User: The target is an Lrp/AsnC family transcriptional regulator from Rhizobiaceae.

Target sequence: MDNLPRKRAGSNGSPDNVTAADREILAILQEDARATIEDIAARTGLSPSSAQRRLQRLREQKVILGDVSIIDAKKVGLGVTLLVELELERDRPELMANLHRWIAKTPEVQEAWCITGRGDYTLVVVCRSIDDFDTLAERLVNENPNVRKFTTHVVLKTLKRGLAVPLT

Starting nanobody, numbered sequentially along the chain: DVQLVESGGGLVQAGGSLRLSCAASGFLFKNVNLYWGRQAPGKGREWVSFIDRGGTDIAYASSVKGRFTISRDNAKNTLYLQMNNLKPEDTALYYCAKQLRTALEFERSWGQGTQVTVSS

Here is the predicted structure of the unmutated complex.
């Protein structure tokens, strides 16, 4: 009966919190999130009940963060992608928190990172047009007075873009 | 090597006047918008006045409107702030700034400032 995986606090430095069977489940789902428990069980050699318990645990432990549809932005009128580098004037927690909240509430900002190197932050922005970006950028600088500088690169071609992680 | 160097600050009695200057170098002065800001002791920077590159779009913070006059001399690469009827609450470090803003770029650059102290 005792087949449940265990968590060990002292083994968190171990590279494998996720078993080989778990990795097979994850590989199936990141290619096709519509795969059923029966499909997963058949492809992994697990029983349906074992596949279901593992999947539930992977969601509860936030190994699987969620499920979403991937949308082609150009086909819905959002044909401009921009890479924006921000530099801040001061490195103060309350001013950084203001920028983080602005990012979180701004749907045109698809991705944002705090980075090393010459800039402080890198954003991926998706807009309908350069005019719409200009309006968004005005909001950015007006609502975030700590922004000293931004520079922007317009994406000409998307060569590769995805969320898949290498599991094997 | 962008430089903005303020001068003309000092100690003045309430009700008095000062004229601040900002000498600029290292960029095309006539092509940028310019503004004055100030920082009072223990406070953040506050916007005071703005002038566009053409000298026709001018704005003031409500606390200084009617008392302060911004101007620019593109031939001398110099920005000015005439401050009249000064009040003790105008005491601050005053600095000039340039702002580059295009659709795709933004940059804000500041001078080191000149101290204005208004005694009651």
């Amino acid at each position: 009966m005792d087949n449940l995986p265990r968590k060990r606090a002292g083994s968190n430095g171990s590279p494998d919190n996720v078993t080989a069977a778990d990795r097979e489940i994850l590989a199936i789902l990141q290619e096709d999130a519509r795969a059923t428990i029966e499909d997963i069980a058949a492809r992994t050699g697990l029983s349906p009940s074992s596949a279901q318990r593992r999947l539930q645990r992977l969601r509860e432990q936030k190994v699987i963060l969620g499920d979403v549809s991937i949308i082609d932005a150009k086909k819905v009128g959002l044909g401009v992608t921009l890479l924006v580098e921000l530099e801040l004037e001061r490195d103060r927690p309350e001013l950084m928190a203001n920028l983080h909240r602005w990012i979180a509430k701004t749907p045109e900002v698809q991705e944002a990172w705090c980075i090393t190197g010459r800039g402080d932050y890198t954003l991926v922005v998706v807009c309908r047009s350069i005019d719409d970006f200009d309006t968004l950028a005005e909001r950015l600088v007006n609502e975030n007075p700590n922004v000293r500088k931004f520079t922007t690169h317009v994406v000409l071609k998307t060569l590769k873009r995805g969320l898949a992680v290498p599991l094997t | 090597d962008v430089q903005l160097v303020e001068s003309g600050g000092g100690l003045v009695q309430a009700g008095g006047s000062l004229r601040l200057s900002c000498a600029a170098s290292g960029f095309l002065f006539k092509n940028v918008n310019l503004y004055w800001g100030r920082q009072a002791p223990g406070k953040g920077r506050e916007w005071v006045s703005f002038i566009d590159r053409g000298g026709t779009d001018i704005a003031y913070a409500s606390s200084v409107k009617g008392r302060f006059t911004i101007s620019r001399d593109n031939a001398k690469n110099t920005l000015y702030l005439q401050m009249n009827n000064l009040k003790p609450e105008d005491t601050a470090l005053y600095y000039c700034a340039k702002q580059l803003r295009t659709a795709l770029e933004f940059e804000r650059s500041w001078g080191q400032g000149t101290q204005v102290t208004v005694s009651s």

Advisor: Every structure and binding outcome here is a computational prediction, not a measurement.

User: The first candidate is R101→K + L104→I + F106→Y, in the binder's CDR3. R101 forms salt bridges with target D134 and E138, L104 rests on target F133, T152 and V154, and F106 on target V141 and V147 through F150. Does binding go down?

Advisor: Yes, predicted binding falls, and no reliable pose emerges. The mutations are conservative, but their separate effects are unknown.

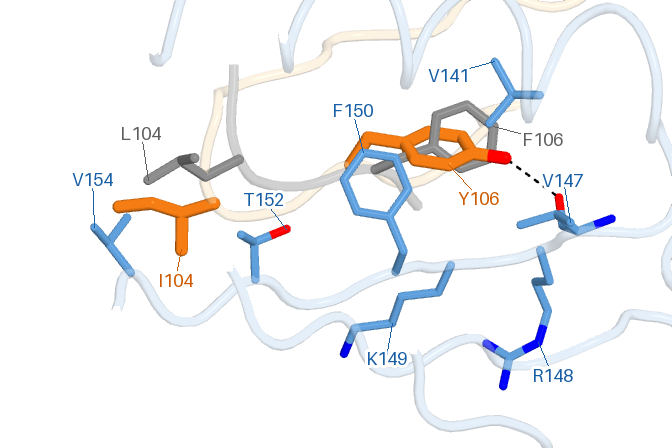
F106→Y + L104→I near target V141, F150 and V154, with old side chains gray, new ones orange and target residues blue. Dashes in these pictures mark polar contacts in a single prediction; the text follows the consensus of the predictions, so the two can differ.

User: Is binding preserved, improved or reduced by R101→Y alone?

Advisor: Reduced in the prediction, with no dependable pose. Target D134 and E138 probably favor a positive charge, which tyrosine lacks.

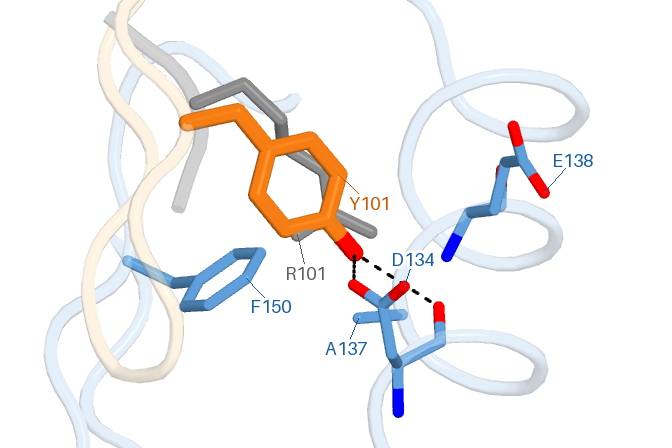
R101→Y beside target D134, A137 and E138.

User: CDR3's L100 has no stable target contact. Is L100→V likely to make the binder stickier?

Advisor: No, predicted binding is about the same, and valine makes no lasting contact either. The parent sequence keeps L100.

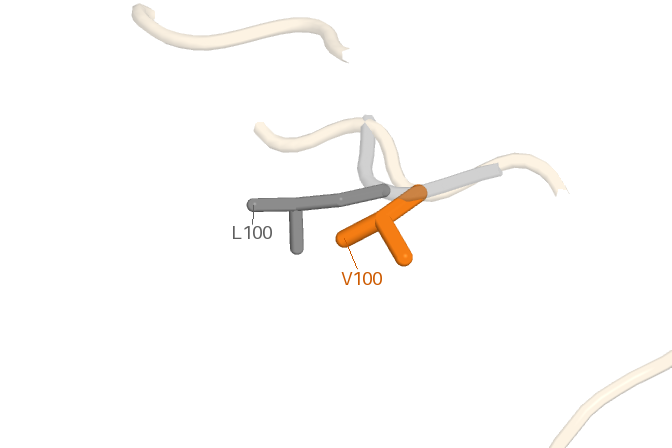
L100→V, with no target residue near enough to draw.

User: CDR3's E107 pairs with target R148 and leans on K149. How does R101→L + L104→H + E107→D alter recognition?

Advisor: Predicted recognition worsens, and the pose is uncertain. Removing R101's charge or putting a polar ring on a largely hydrophobic patch could contribute.

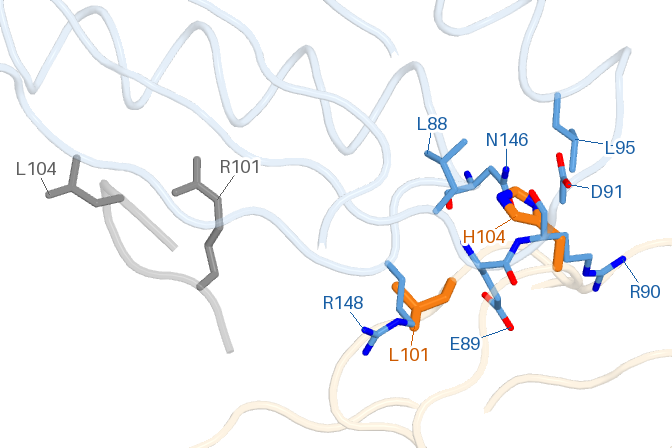
L104→H + R101→L overlaid on the parent's pose, with target E89, R90 and R148.

User: CDR3's A103 grazes target I130, F133 and D134. Does binding drop after R101→H + A103→I + F106→H?

Advisor: Yes, it is predicted to drop. There is no trustworthy pose to explain why, though two well-connected side chains are replaced at once.

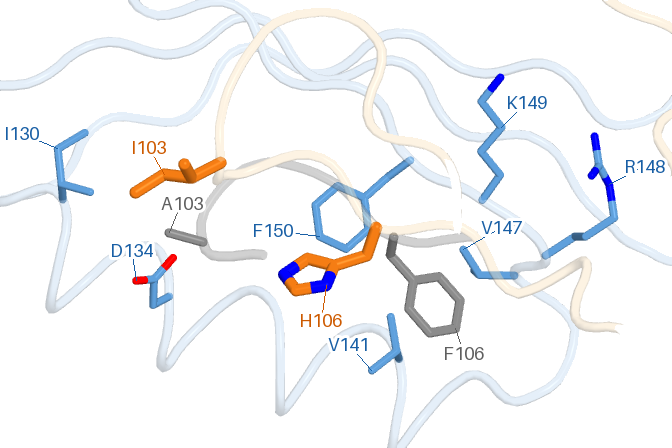
F106→H + A103→I near target I130, D134, V141 and F150.

User: Also in CDR3, Q99 has no steady partner and E105 brushes target F150. Is binding preserved, improved or reduced following Q99→E + A103→R + E105→S?

Advisor: Improved, by prediction, and this becomes the parent sequence. R103 lies against target I130 and D134 and forms a salt bridge with D131. E99 still lacks a partner, S105 still brushes F150, and binder W110 gains packing against target E89. Another positive charge beside this acidic helix plausibly helps, although A103→R is not tested alone.

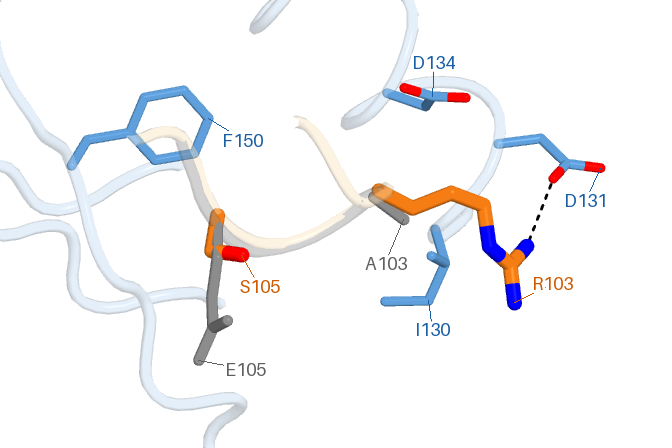
A103→R + E105→S with target I130, D131, D134 and F150.

User: Is E107→S, replacing the salt-bridge partner of target R148, likely to make the binder stickier?

Advisor: Yes, it is predicted to be stickier, and joins the parent sequence. S107 keeps the packing against target K149 but loses the bridge. Binder R108 loses its backbone bond to R148, and W110 its new packing. In exchange, binder N33 hydrogen-bonds to target N142, and binder E46 pairs with target R90. The smaller side chain may let the nanobody settle more favorably.

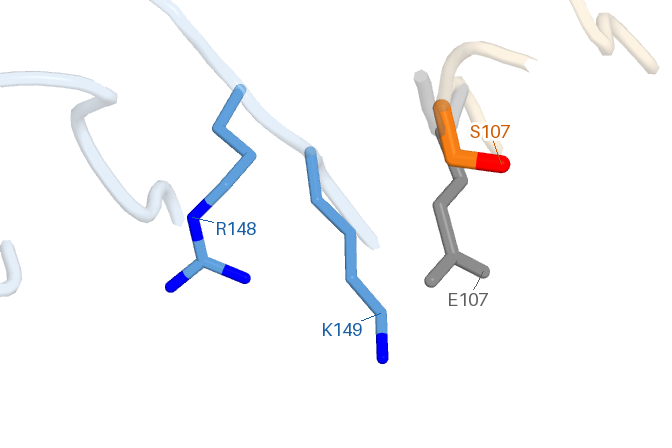
E107→S beside target R148 and K149.

User: In CDR2, F50 rests on target N142 and R53 bridges to target E138. How does F50→L + R53→N alter recognition?

Advisor: Predicted recognition worsens sharply. Neither new residue holds a contact, and the binder's N33 and E46 contacts vanish, though R108 regains its backbone bond. The shorter side chains probably cannot reach the target helix.

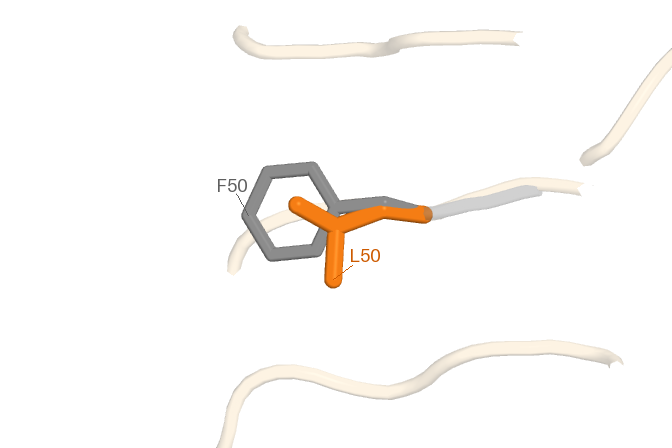
F50→L, with the old binder overlaid on the new pose and no target residue near enough to draw.

User: CDR3's R108 hydrogen-bonds to the backbone of target P145 and V147. Does binding go down after R53→K + S105→D + R108→K?

Advisor: Yes, predicted binding falls steeply. Without a reliable pose, contacts cannot show which mutation is responsible.

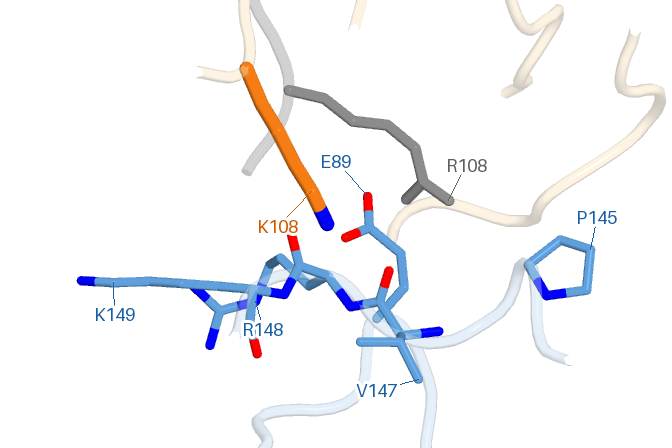
R108→K overlaid on the parent's pose, near target E89, P145 and V147.

User: Is binding preserved, improved or reduced following F106→L, at the target patch around V141 and F150?

Advisor: Reduced, as modelled. Leucine retains target V141, K149 and F150, including the backbone bond to F150, but loses V147 and R148. The pose shifts, and the binder's N33 and E46 contacts disappear. The broad aromatic ring seems to fill this patch better.

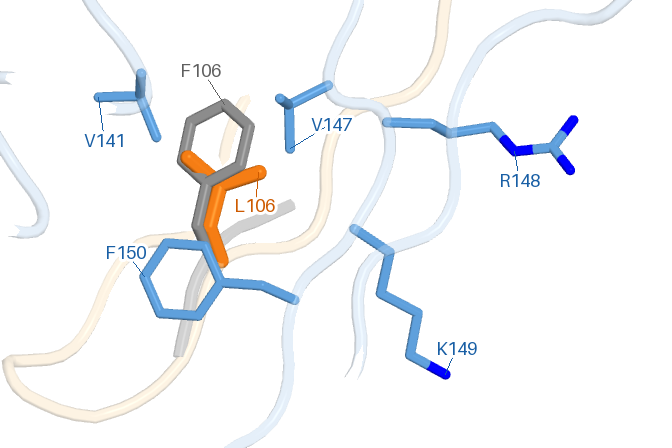
F106→L among target V141 and V147 through F150.

User: CDR2's D57 just reaches target N142, while R108 holds the target backbone. Is D57→S + R108→K likely to make the binder stickier?

Advisor: Yes, much stickier in the prediction, and both enter the parent sequence. K108 keeps the bonds to target P145 and V147 and adds a salt bridge with E89, while S57 has no stable contact. Binder Y35 meets target P145 and binder R45 makes a backbone bond with target R90. However, binder K43 nears that like-charged arginine, and S107 loosens from target K149.

Lysine may suit the space between E89 and the backbone, but it also appears in the weaker combination with R53→K + S105→D. The accompanying mutations evidently matter, and D57→S may share the credit.

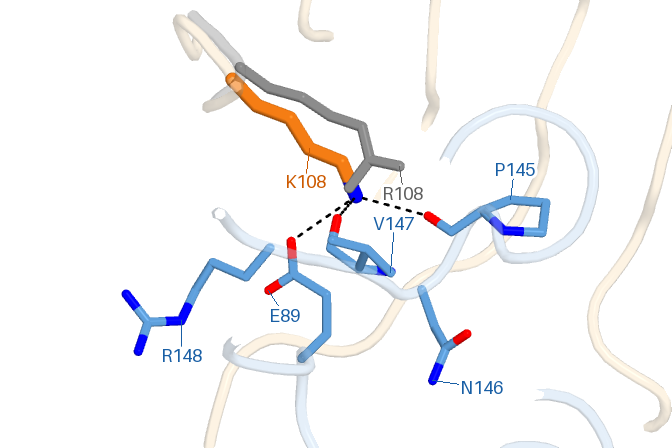
R108→K beside target E89, P145 and V147.

User: How does F106→P, at the residue backbone-bonded to target F150, alter recognition?

Advisor: Computed recognition is far worse, with no settled pose. Proline lacks both the aromatic ring and a backbone NH, so it probably disrupts packing and pairing with the target strand.

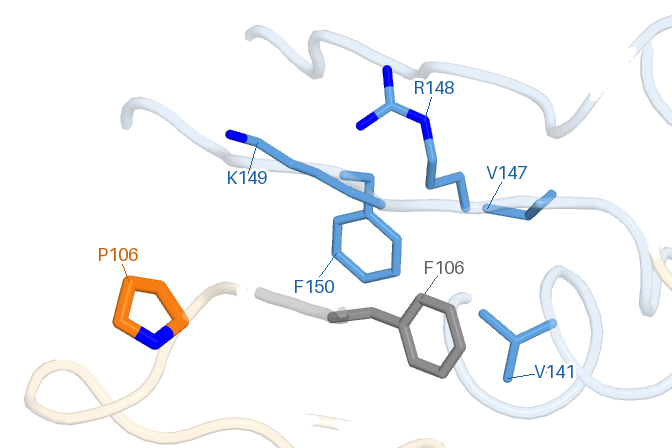
F106→P overlaid on the parent's pose, near target V141 and F150.

User: CDR1's K30 and L34 have no steady contacts, while R53 pairs with target E138. Does binding fall after K30→S + L34→M + R53→K?

Advisor: No, predicted binding stays about level, and the parent sequence stands. S30 and M34 remain unengaged, and K53 only grazes E138. That bridge therefore looks dispensable here, hinting that F50 mattered in the earlier CDR2 pair.

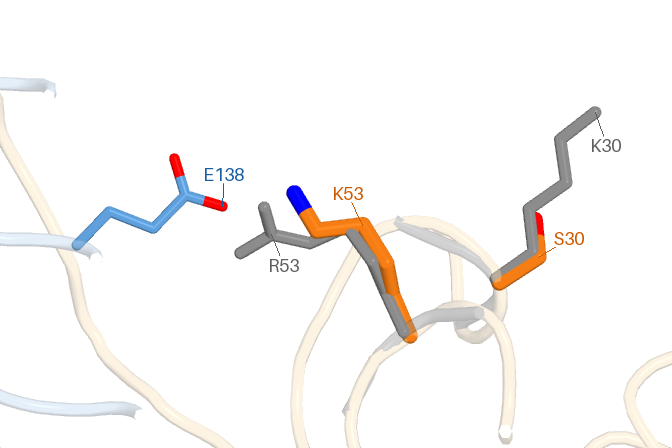
R53→K + K30→S with target E138.

User: S105 skims target F150, and K108 holds target E89, P145 and V147. Is binding preserved, improved or reduced following S105→I + K108→W?

Advisor: Greatly reduced in the prediction, with no convincing pose. Tryptophan cannot form lysine's salt bridge and may crowd the site, though isoleucine could also contribute.

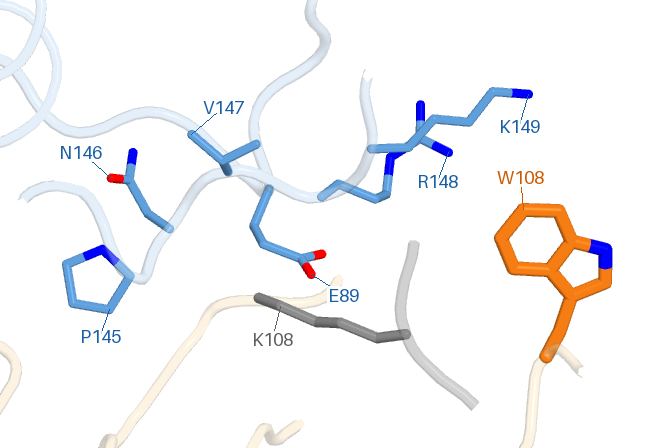
K108→W overlaid on the parent's pose, near target E89, P145 and V147.

User: R103 engages target I130, D131 and D134, while S107 lightly touches target R148 and K149. Is R103→V + S107→Y likely to make the binder stickier?

Advisor: No, it is expected to be far less sticky. V103 keeps only D134, and Y107 leans on K149. Binder R45 loses its bond to target R90, S62 its bond to target E94, and R101 its packing against target A137. Both the missing D131 bridge and the added bulk at 107 may be responsible.

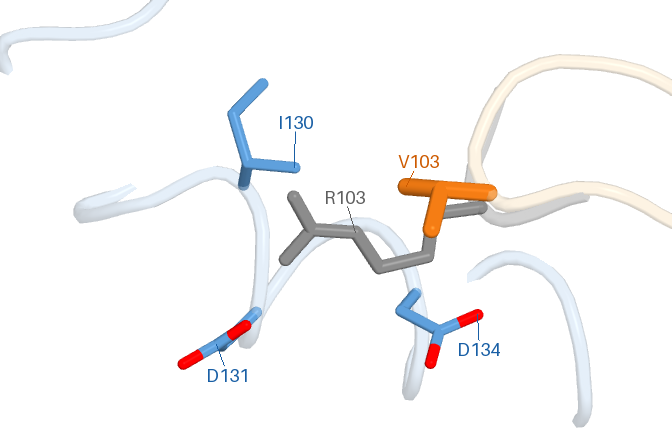
R103→V beside target I130, D131 and D134.

User: R101 holds the target's acidic helix, while F106 and S107 lie by its R148 and K149. How does R101→E + F106→L + S107→D alter recognition?

Advisor: Predicted recognition worsens greatly, leaving the pose unresolved. Target D134 and E138 probably repel glutamate, and F106→L is already unfavorable alone.

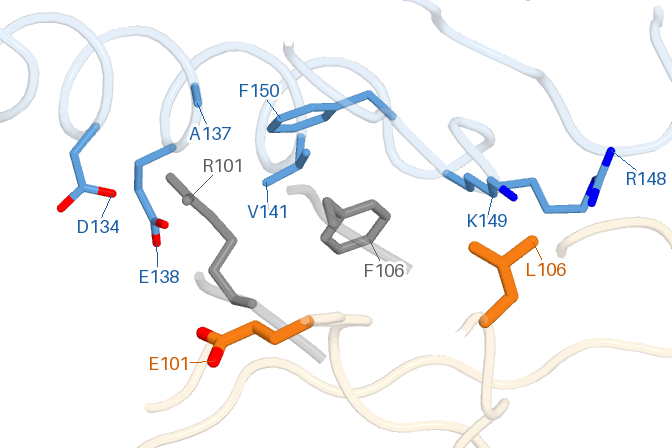
F106→L + R101→E overlaid on the parent's pose, near target D134, E138 and F150.

User: Which design is best overall?

Advisor: The one carrying D57→S + Q99→E + A103→R + E105→S + E107→S + R108→K. It is predicted to bind far better than the start, with a confidently modelled interface.

Final sequence: DVQLVESGGGLVQAGGSLRLSCAASGFLFKNVNLYWGRQAPGKGREWVSFIDRGGTSIAYASSVKGRFTISRDNAKNTLYLQMNNLKPEDTALYYCAKELRTRLSFSKSWGQGTQVTVSS

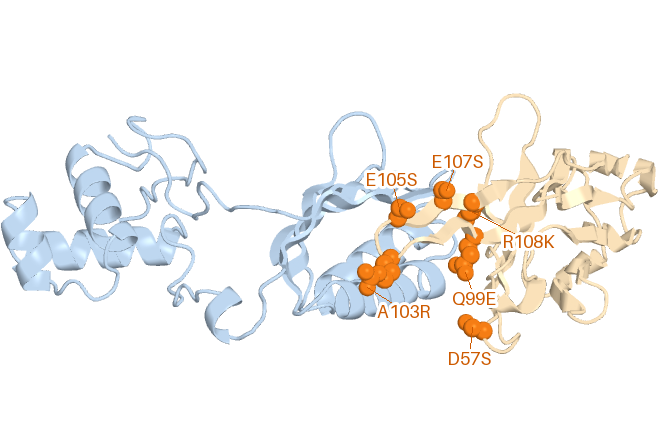
The final complex, with the target pale blue, the binder pale orange and side chains that differ from the start as orange spheres.

User: What does this target want from a binder?

Advisor: The predictions favor arginines at binder positions 101 and 103, facing target D131, D134 and E138. They favor leucine at 104 and phenylalanine at 106, which supply hydrophobic packing while their backbones bond to target T152 and F150. A small serine suits 107, and lysine at 108, introduced alongside S57, reaches target E89. Beyond CDR3, binder N33, Y35, W47 and F50 cover the target around N142 and P145, while binder E46 pairs with target R90 and R92.

They disfavor replacing R101 or F106 and, on evidence from combined mutations only, putting bulky aromatics at 107 or 108 or shortening F50 and R53 together. Not every salt bridge needs keeping, since giving up the one at 107 improves predicted binding.